# Fitting a nanobody to dephospho-CoA kinase

How can a binder cover hydrophobic side chains that lie among charged ones, when charges are costly to strip of water? This site on dephospho-CoA kinase poses that problem along a helix and a neighbouring strand.

Target sequence: MIIIGITGTLGAGKGTVVDYLVKNKNFKHFSARGLLIEEIEKRGLENNRDSMVLVANELREKFGPGYIAEEFFRRASESSDNAVIESLRTIGEIEILRKKGNFTLLAVDADPKIRYERISSRGSSTDNVSFEKFLADEQREMESKDPNKQNLGECIKKADLVIDNNRSMEELNEKIEKILQIITNK

Starting nanobody: QVQLVESGGGVVQTGDSLMLSCTVSGHSLSITLTGWFRQTPRKQREFVAAIDTTDGFTIYGNSVKGRFTVSRDNAKNMVYLRMNSLKPEDTAVYFCAVIVLPRSRGRPPGNTYYWGQGTQVTVSS

Computed backbone of the complex, before any changes:
Amino acid sequence: MIIIGITGTLGAGKGTVVDYLVKNKNFKHFSARGLLIEEIEKRGLENNRDSMVLVANELREKFGPGYIAEEFFRRASESSDNAVIESLRTIGEIEILRKKGNFTLLAVDADPKIRYERISSRGSSTDNVSFEKFLADEQREMESKDPNKQNLGECIKKADLVIDNNRSMEELNEKIEKILQIITNK
Amino acid sequence: QVQLVESGGGVVQTGDSLMLSCTVSGHSLSITLTGWFRQTPRKQREFVAAIDTTDGFTIYGNSVKGRFTVSRDNAKNMVYLRMNSLKPEDTAVYFCAVIVLPRSRGRPPGNTYYWGQGTQVTVSS
């Protein structure tokens, strides 16, 4: 049983990596959003952002800041399934999973120009940002101490492996297969 | 049978460069991914770098990306690790490993790793 955490830069293709692991390698997908939706439904609350914030704060207060990460590990261990975890929010959650063992944090990255082009072509807004603005915004986010933002720069620094997604999906999938060989024990 | 022999380890100073070599001998069929791992006392073995000898694909551990380069010489059955800008944290026993990849729909059964004996690298302040 192996557990992979996914982090990485905006527009790098983190979702593509998760999809491949789930669809082609039979990984079970865990996310903080999914866990919170379960708790929202158990409590009979409305499924919206306010309920997610409420439940997340209550779980952390009641069970500690590592509860979500420990719950993911517990669920993966019970089924003995390989698992991919996204939406980890803190370095503390990463460290908890590392202490459990069989955990690898994978950072997905790509050249900034490639990431910019991917984001621009997928935008739902008519507002286009220049490449220079994109880089400046990203740098501020990487250095931000805002508690409402993921600690992206720190999560990437804590990653065990980095995979570059600069080319085709087929090449990315082959890189994922090689990574699985590297992290799967003998 | 596959045999792996590392060489090039030693004692160097912070900031120095060093190159490790791995000679792969024996059965060469189905060997496509060759890599480097390192071990320090009280820690699990850490992935350092790997190269696919068929297409030249490389992957690096995050702690060494930008400083270390893995390369190959298929004619000599050798894989190299060039280590630049060495830090005391790079002090470890470095192991060469061969990782057998599945070629089609199934994975080969049994062991997917062959390990060398290791070579010590010590980086002094």

All structures and binding outcomes here are computed, not measured. Numbering runs sequentially along each chain, without an antibody scheme.

Initially, binder L33, F47 and I99 gather around target I182, while binder D52, D55 and F57 meet target K178. Each step is compared with the running best, which changes only when a variant improves on it.

## 1. A50P

Does the A50P variant bind more tightly than the starting design?

No, predicted binding is far weaker. In CDR2, alanine grazes target I182. Proline packs against it, but binder N62 loses its hydrogen bond to the backbone of target A159. Proline's constrained backbone may distort the binding face.

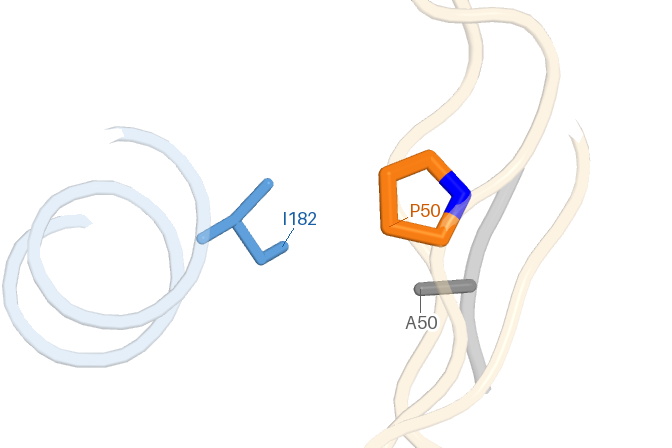
A50P beside target I182, with the old side chain gray, the new one orange and target residues blue. These views use one predicted model apiece and draw its polar contacts as dashes; the discussion ignores those that don't recur across predictions.

## 2. L33G

Should I prioritize L33G when choosing binders to make?

No, predicted binding falls sharply. The CDR1 leucine rests on target I182, whereas the glycine variant cannot be placed reliably. Removing the side chain probably leaves a gap in the hydrophobic contact.

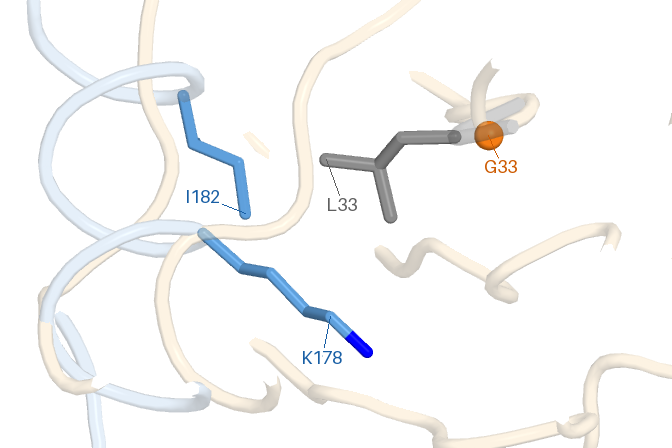
L33G with target K178 and I182, the variant overlaid on the earlier pose.

## 3. D52Q and L101T

Does D52Q with L101T favour or disfavour binding?

The pair disfavours predicted binding. In CDR2, glutamine still touches target K178 but loses aspartate's salt bridge. In CDR3, threonine contacts target Q181 as leucine does. The missing charge is a plausible cause, though neither mutation is tested alone.

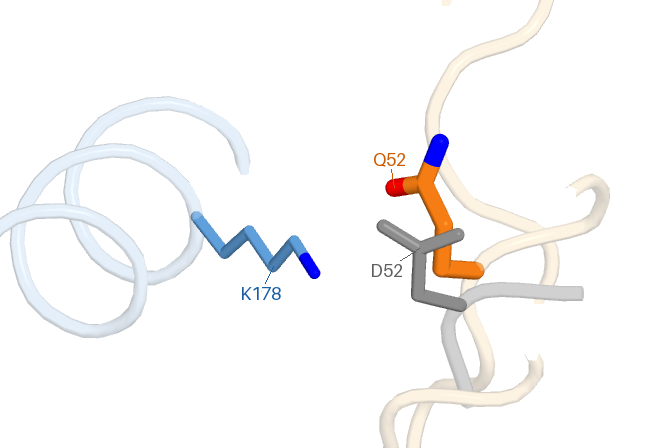
D52Q beside target K178.

## 4. I59D

Is binding better after I59D, or not?

It is predicted to be much worse. The CDR2 isoleucine lies against target I179, and with aspartate no dependable arrangement emerges. Burying a carboxylate against hydrocarbon is probably too costly.

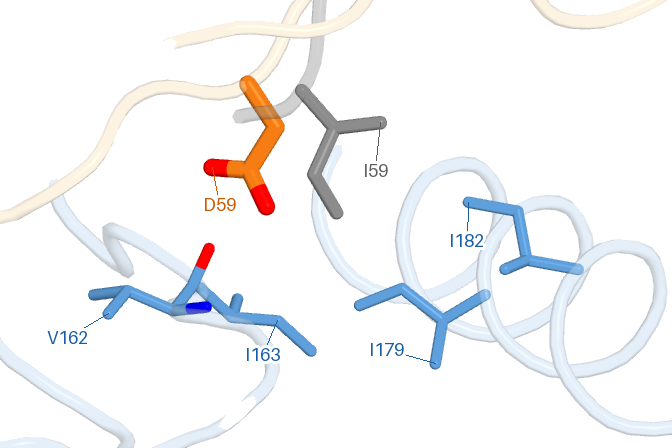
I59D with target V162, I163, I179 and I182.

## 5. L33F and D55E

Does L33F with D55E weaken binding, as my colleague thinks?

Yes, in the prediction. The CDR1 phenylalanine keeps leucine's contact with target I182 and adds K178, but binder I99 loses I182. In CDR2, glutamate trades aspartate's salt bridge with target K178 for a position near negatively charged target E174. Crowding or repulsion could outweigh the contacts gained elsewhere.

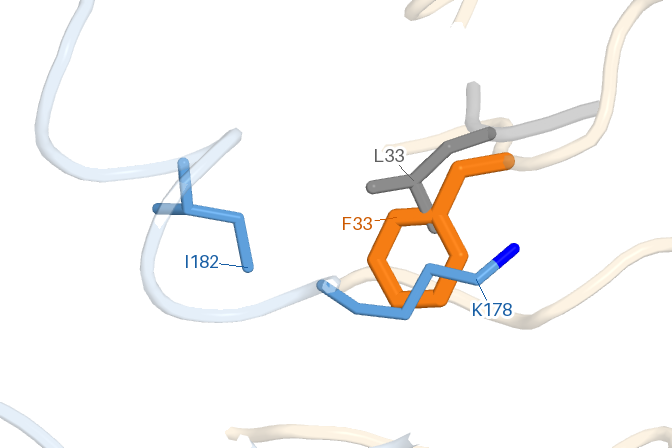
L33F with target K178 and I182.

## 6. I59L and P102S

Would you expect I59L with P102S to destabilise the complex?

No, predicted stability stays about the same. Leucine retains target I179 and also reaches L161 and I182, while CDR3 position 102 makes no lasting contact either way. Position 59 apparently tolerates another aliphatic shape, but neither mutation is kept.

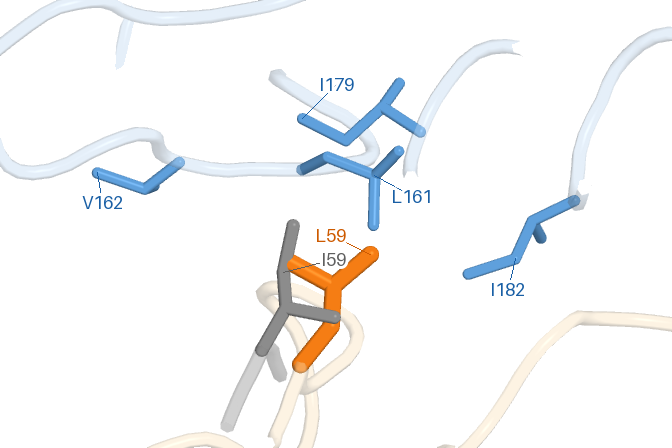
I59L with target L161, V162, I179 and I182.

## 7. D52V and F57G

Does the variant with D52V and F57G bind more tightly than the running best?

No, modelled binding is far weaker. Valine touches target E174 and K178 without aspartate's salt bridge, and glycine removes the CDR2 ring lying along target K175 and K178. Binder D55 also loses its salt bridge, and I99 and L101 lose packing. Either mutation could contribute to this loosening.

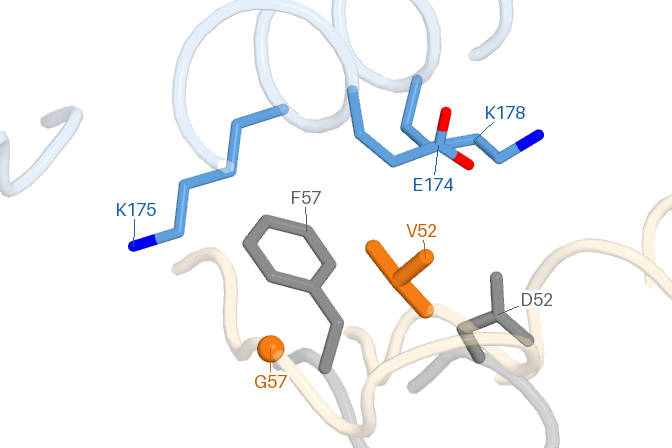
D52V and F57G with target E174, K175 and K178.

## 8. D55G and G110S

Should I prioritize D55G with G110S?

Yes, predicted binding rises, and both mutations enter the running best. Position 55 gives up its salt bridge with target K178, while CDR3 position 110, previously without steady contact, brushes target K186. These contacts do not readily explain the gain, but that salt bridge appears dispensable.

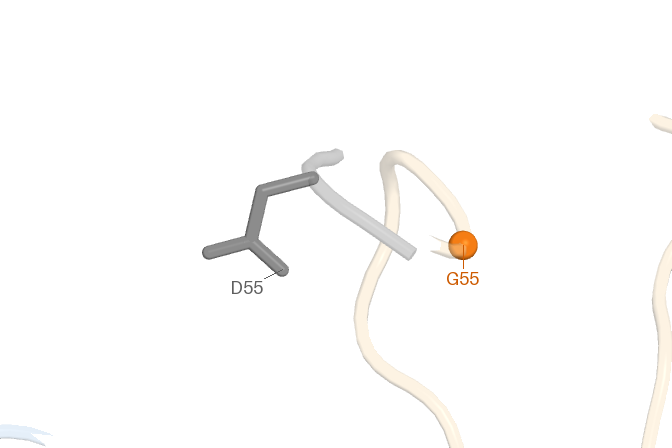
D55G, with the old binder overlaid on the new pose and no target residue close enough to draw.

## 9. F57H and Y113E

Does F57H with Y113E favour or disfavour binding?

The pair strongly disfavours predicted binding. Beforehand, F57 lies on target K175 and K178, while CDR3's Y113 touches target K186 and hydrogen-bonds to the backbone of Q181 and I182. The variant has no reliable placement. Both replacements are more polar, so either may sacrifice useful packing.

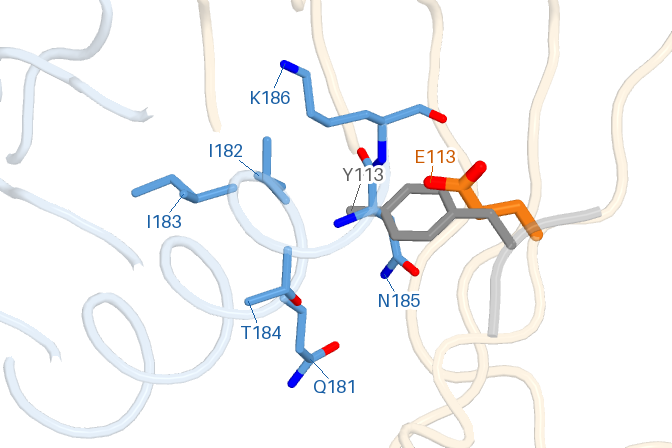
Y113E with target Q181 through K186.

## 10. F57I and P108G

Is binding better after F57I with P108G, or not?

It is predicted to be worse. Isoleucine retains target K175 and K178 and adds I179, but the binder sits differently. CDR3 position 108 has no steady contact before or after. A flat ring may suit the lysines' hydrocarbon stems better, or glycine may loosen the loop.

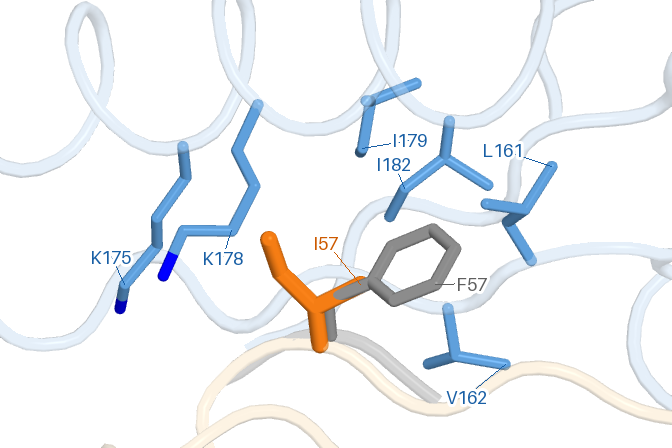
F57I near target K175, K178 and I179, with the old binder overlaid on the new pose.

## 11. N111P and Y113F

Does N111P with Y113F weaken binding, as my colleague thinks?

No, predicted binding strengthens, and both mutations join the running best. The old CDR3 residues hydrogen-bond to the target backbone, N111 at Q181 and Y113 at Q181 and I182. Now proline packs against target Q181 and T184, and phenylalanine against I182. Nonpolar packing or a stiffer loop may repay the lost bonds, though the two mutations' effects cannot be separated.

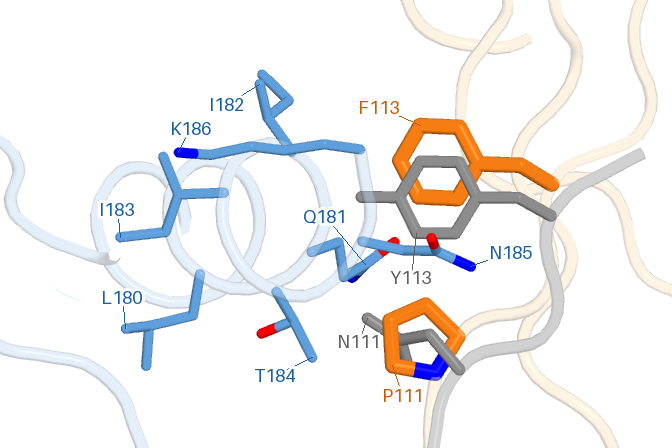
N111P and Y113F with target L180 through K186.

## 12. D52F

Would you expect D52F to destabilise the complex?

Yes, the predicted destabilisation is large. Aspartate pairs with target K178, whereas the phenylalanine variant finds no convincing fit. Lost charge, perhaps compounded by bulk, is a likely reason, consistent with the glutamine and valine variants.

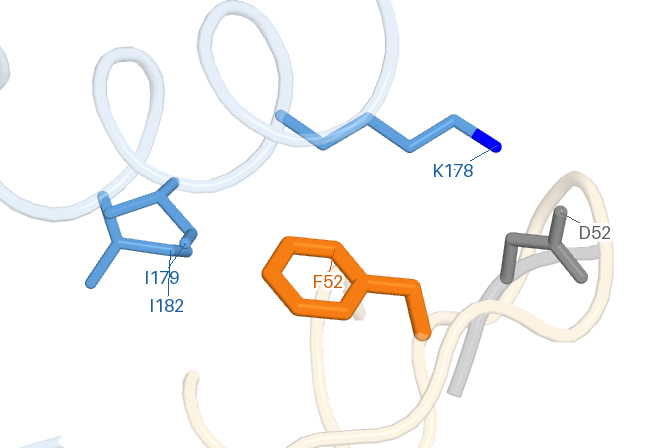
D52F with target K178, I179 and I182.

## 13. P111L

Does the P111L variant bind more tightly than the running best?

No, computed binding is weaker. Both residues touch target Q181 and T184, so the contacts offer no explanation. Proline may help by holding CDR3 in shape.

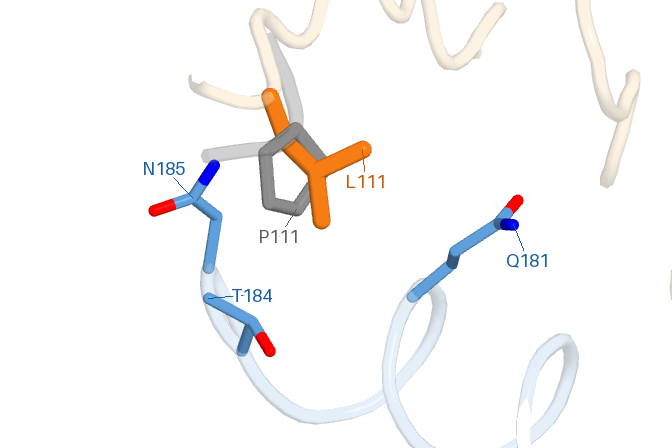
P111L with target Q181, T184 and N185.

## 14. G55S

Should I prioritize G55S?

Yes, predicted binding rises, making this the running best. Neither residue contacts the target steadily, but binder F57 now also reaches target E171 and E174. Serine may reposition CDR2 favourably, even though binder D52 approaches the like-charged E174 and binder I59 loses target L161.

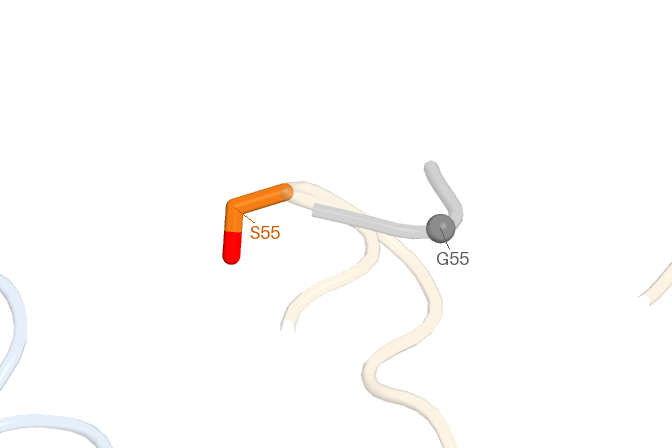
G55S, with the old binder overlaid on the new pose and no target residue near enough to show.

## 15. R105G and R107G

Does R105G with R107G favour or disfavour binding?

It does neither appreciably in the prediction, so the running best stands. These CDR3 positions make no lasting target contact as arginine or glycine, which probably explains the indifference.

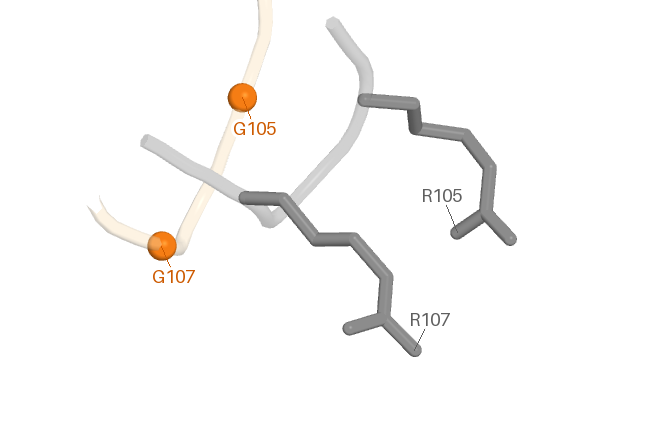
R105G and R107G, with the old binder overlaid on the new pose and no target residue within drawing range.

## What this target wants

The overall best design carries D55S, G110S, N111P and Y113F, and is predicted to bind far better than the start.

Its sequence: QVQLVESGGGVVQTGDSLMLSCTVSGHSLSITLTGWFRQTPRKQREFVAAIDTTSGFTIYGNSVKGRFTVSRDNAKNMVYLRMNSLKPEDTAVYFCAVIVLPRSRGRPPSPTFYWGQGTQVTVSS

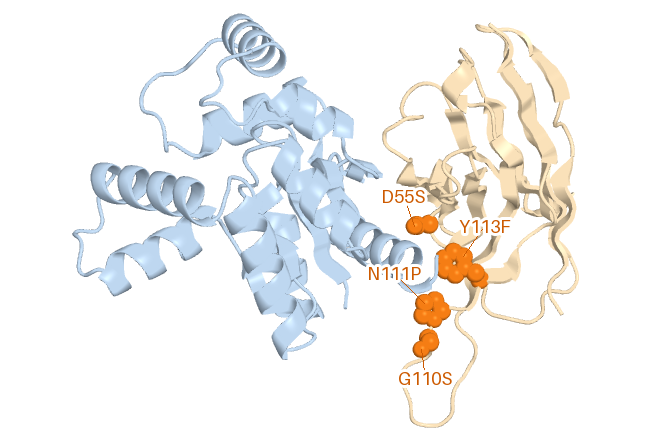
The final complex, with the target pale blue, the binder pale orange and side chains that differ from the start as orange spheres.

The predictions favour hydrophobic cover for target L161, I179 and I182, supplied by binder L33, F47, I59, I99 and F113. Around target K178, they favour a negative charge at binder position 52 and, less certainly, phenylalanine at 57. Serine suits position 55, and proline suits 111. Framework residues Y60, N62 and K65 add polar contacts in and around the target strand, though no mutation tests them.

The predictions argue against proline at binder position 50, glycine at 33, aspartate at 59 and a bulky neutral residue at 52. Variants that strip the ring from 57, or put glutamate at 55 or 113, also fare worse, although accompanying mutations may share the blame.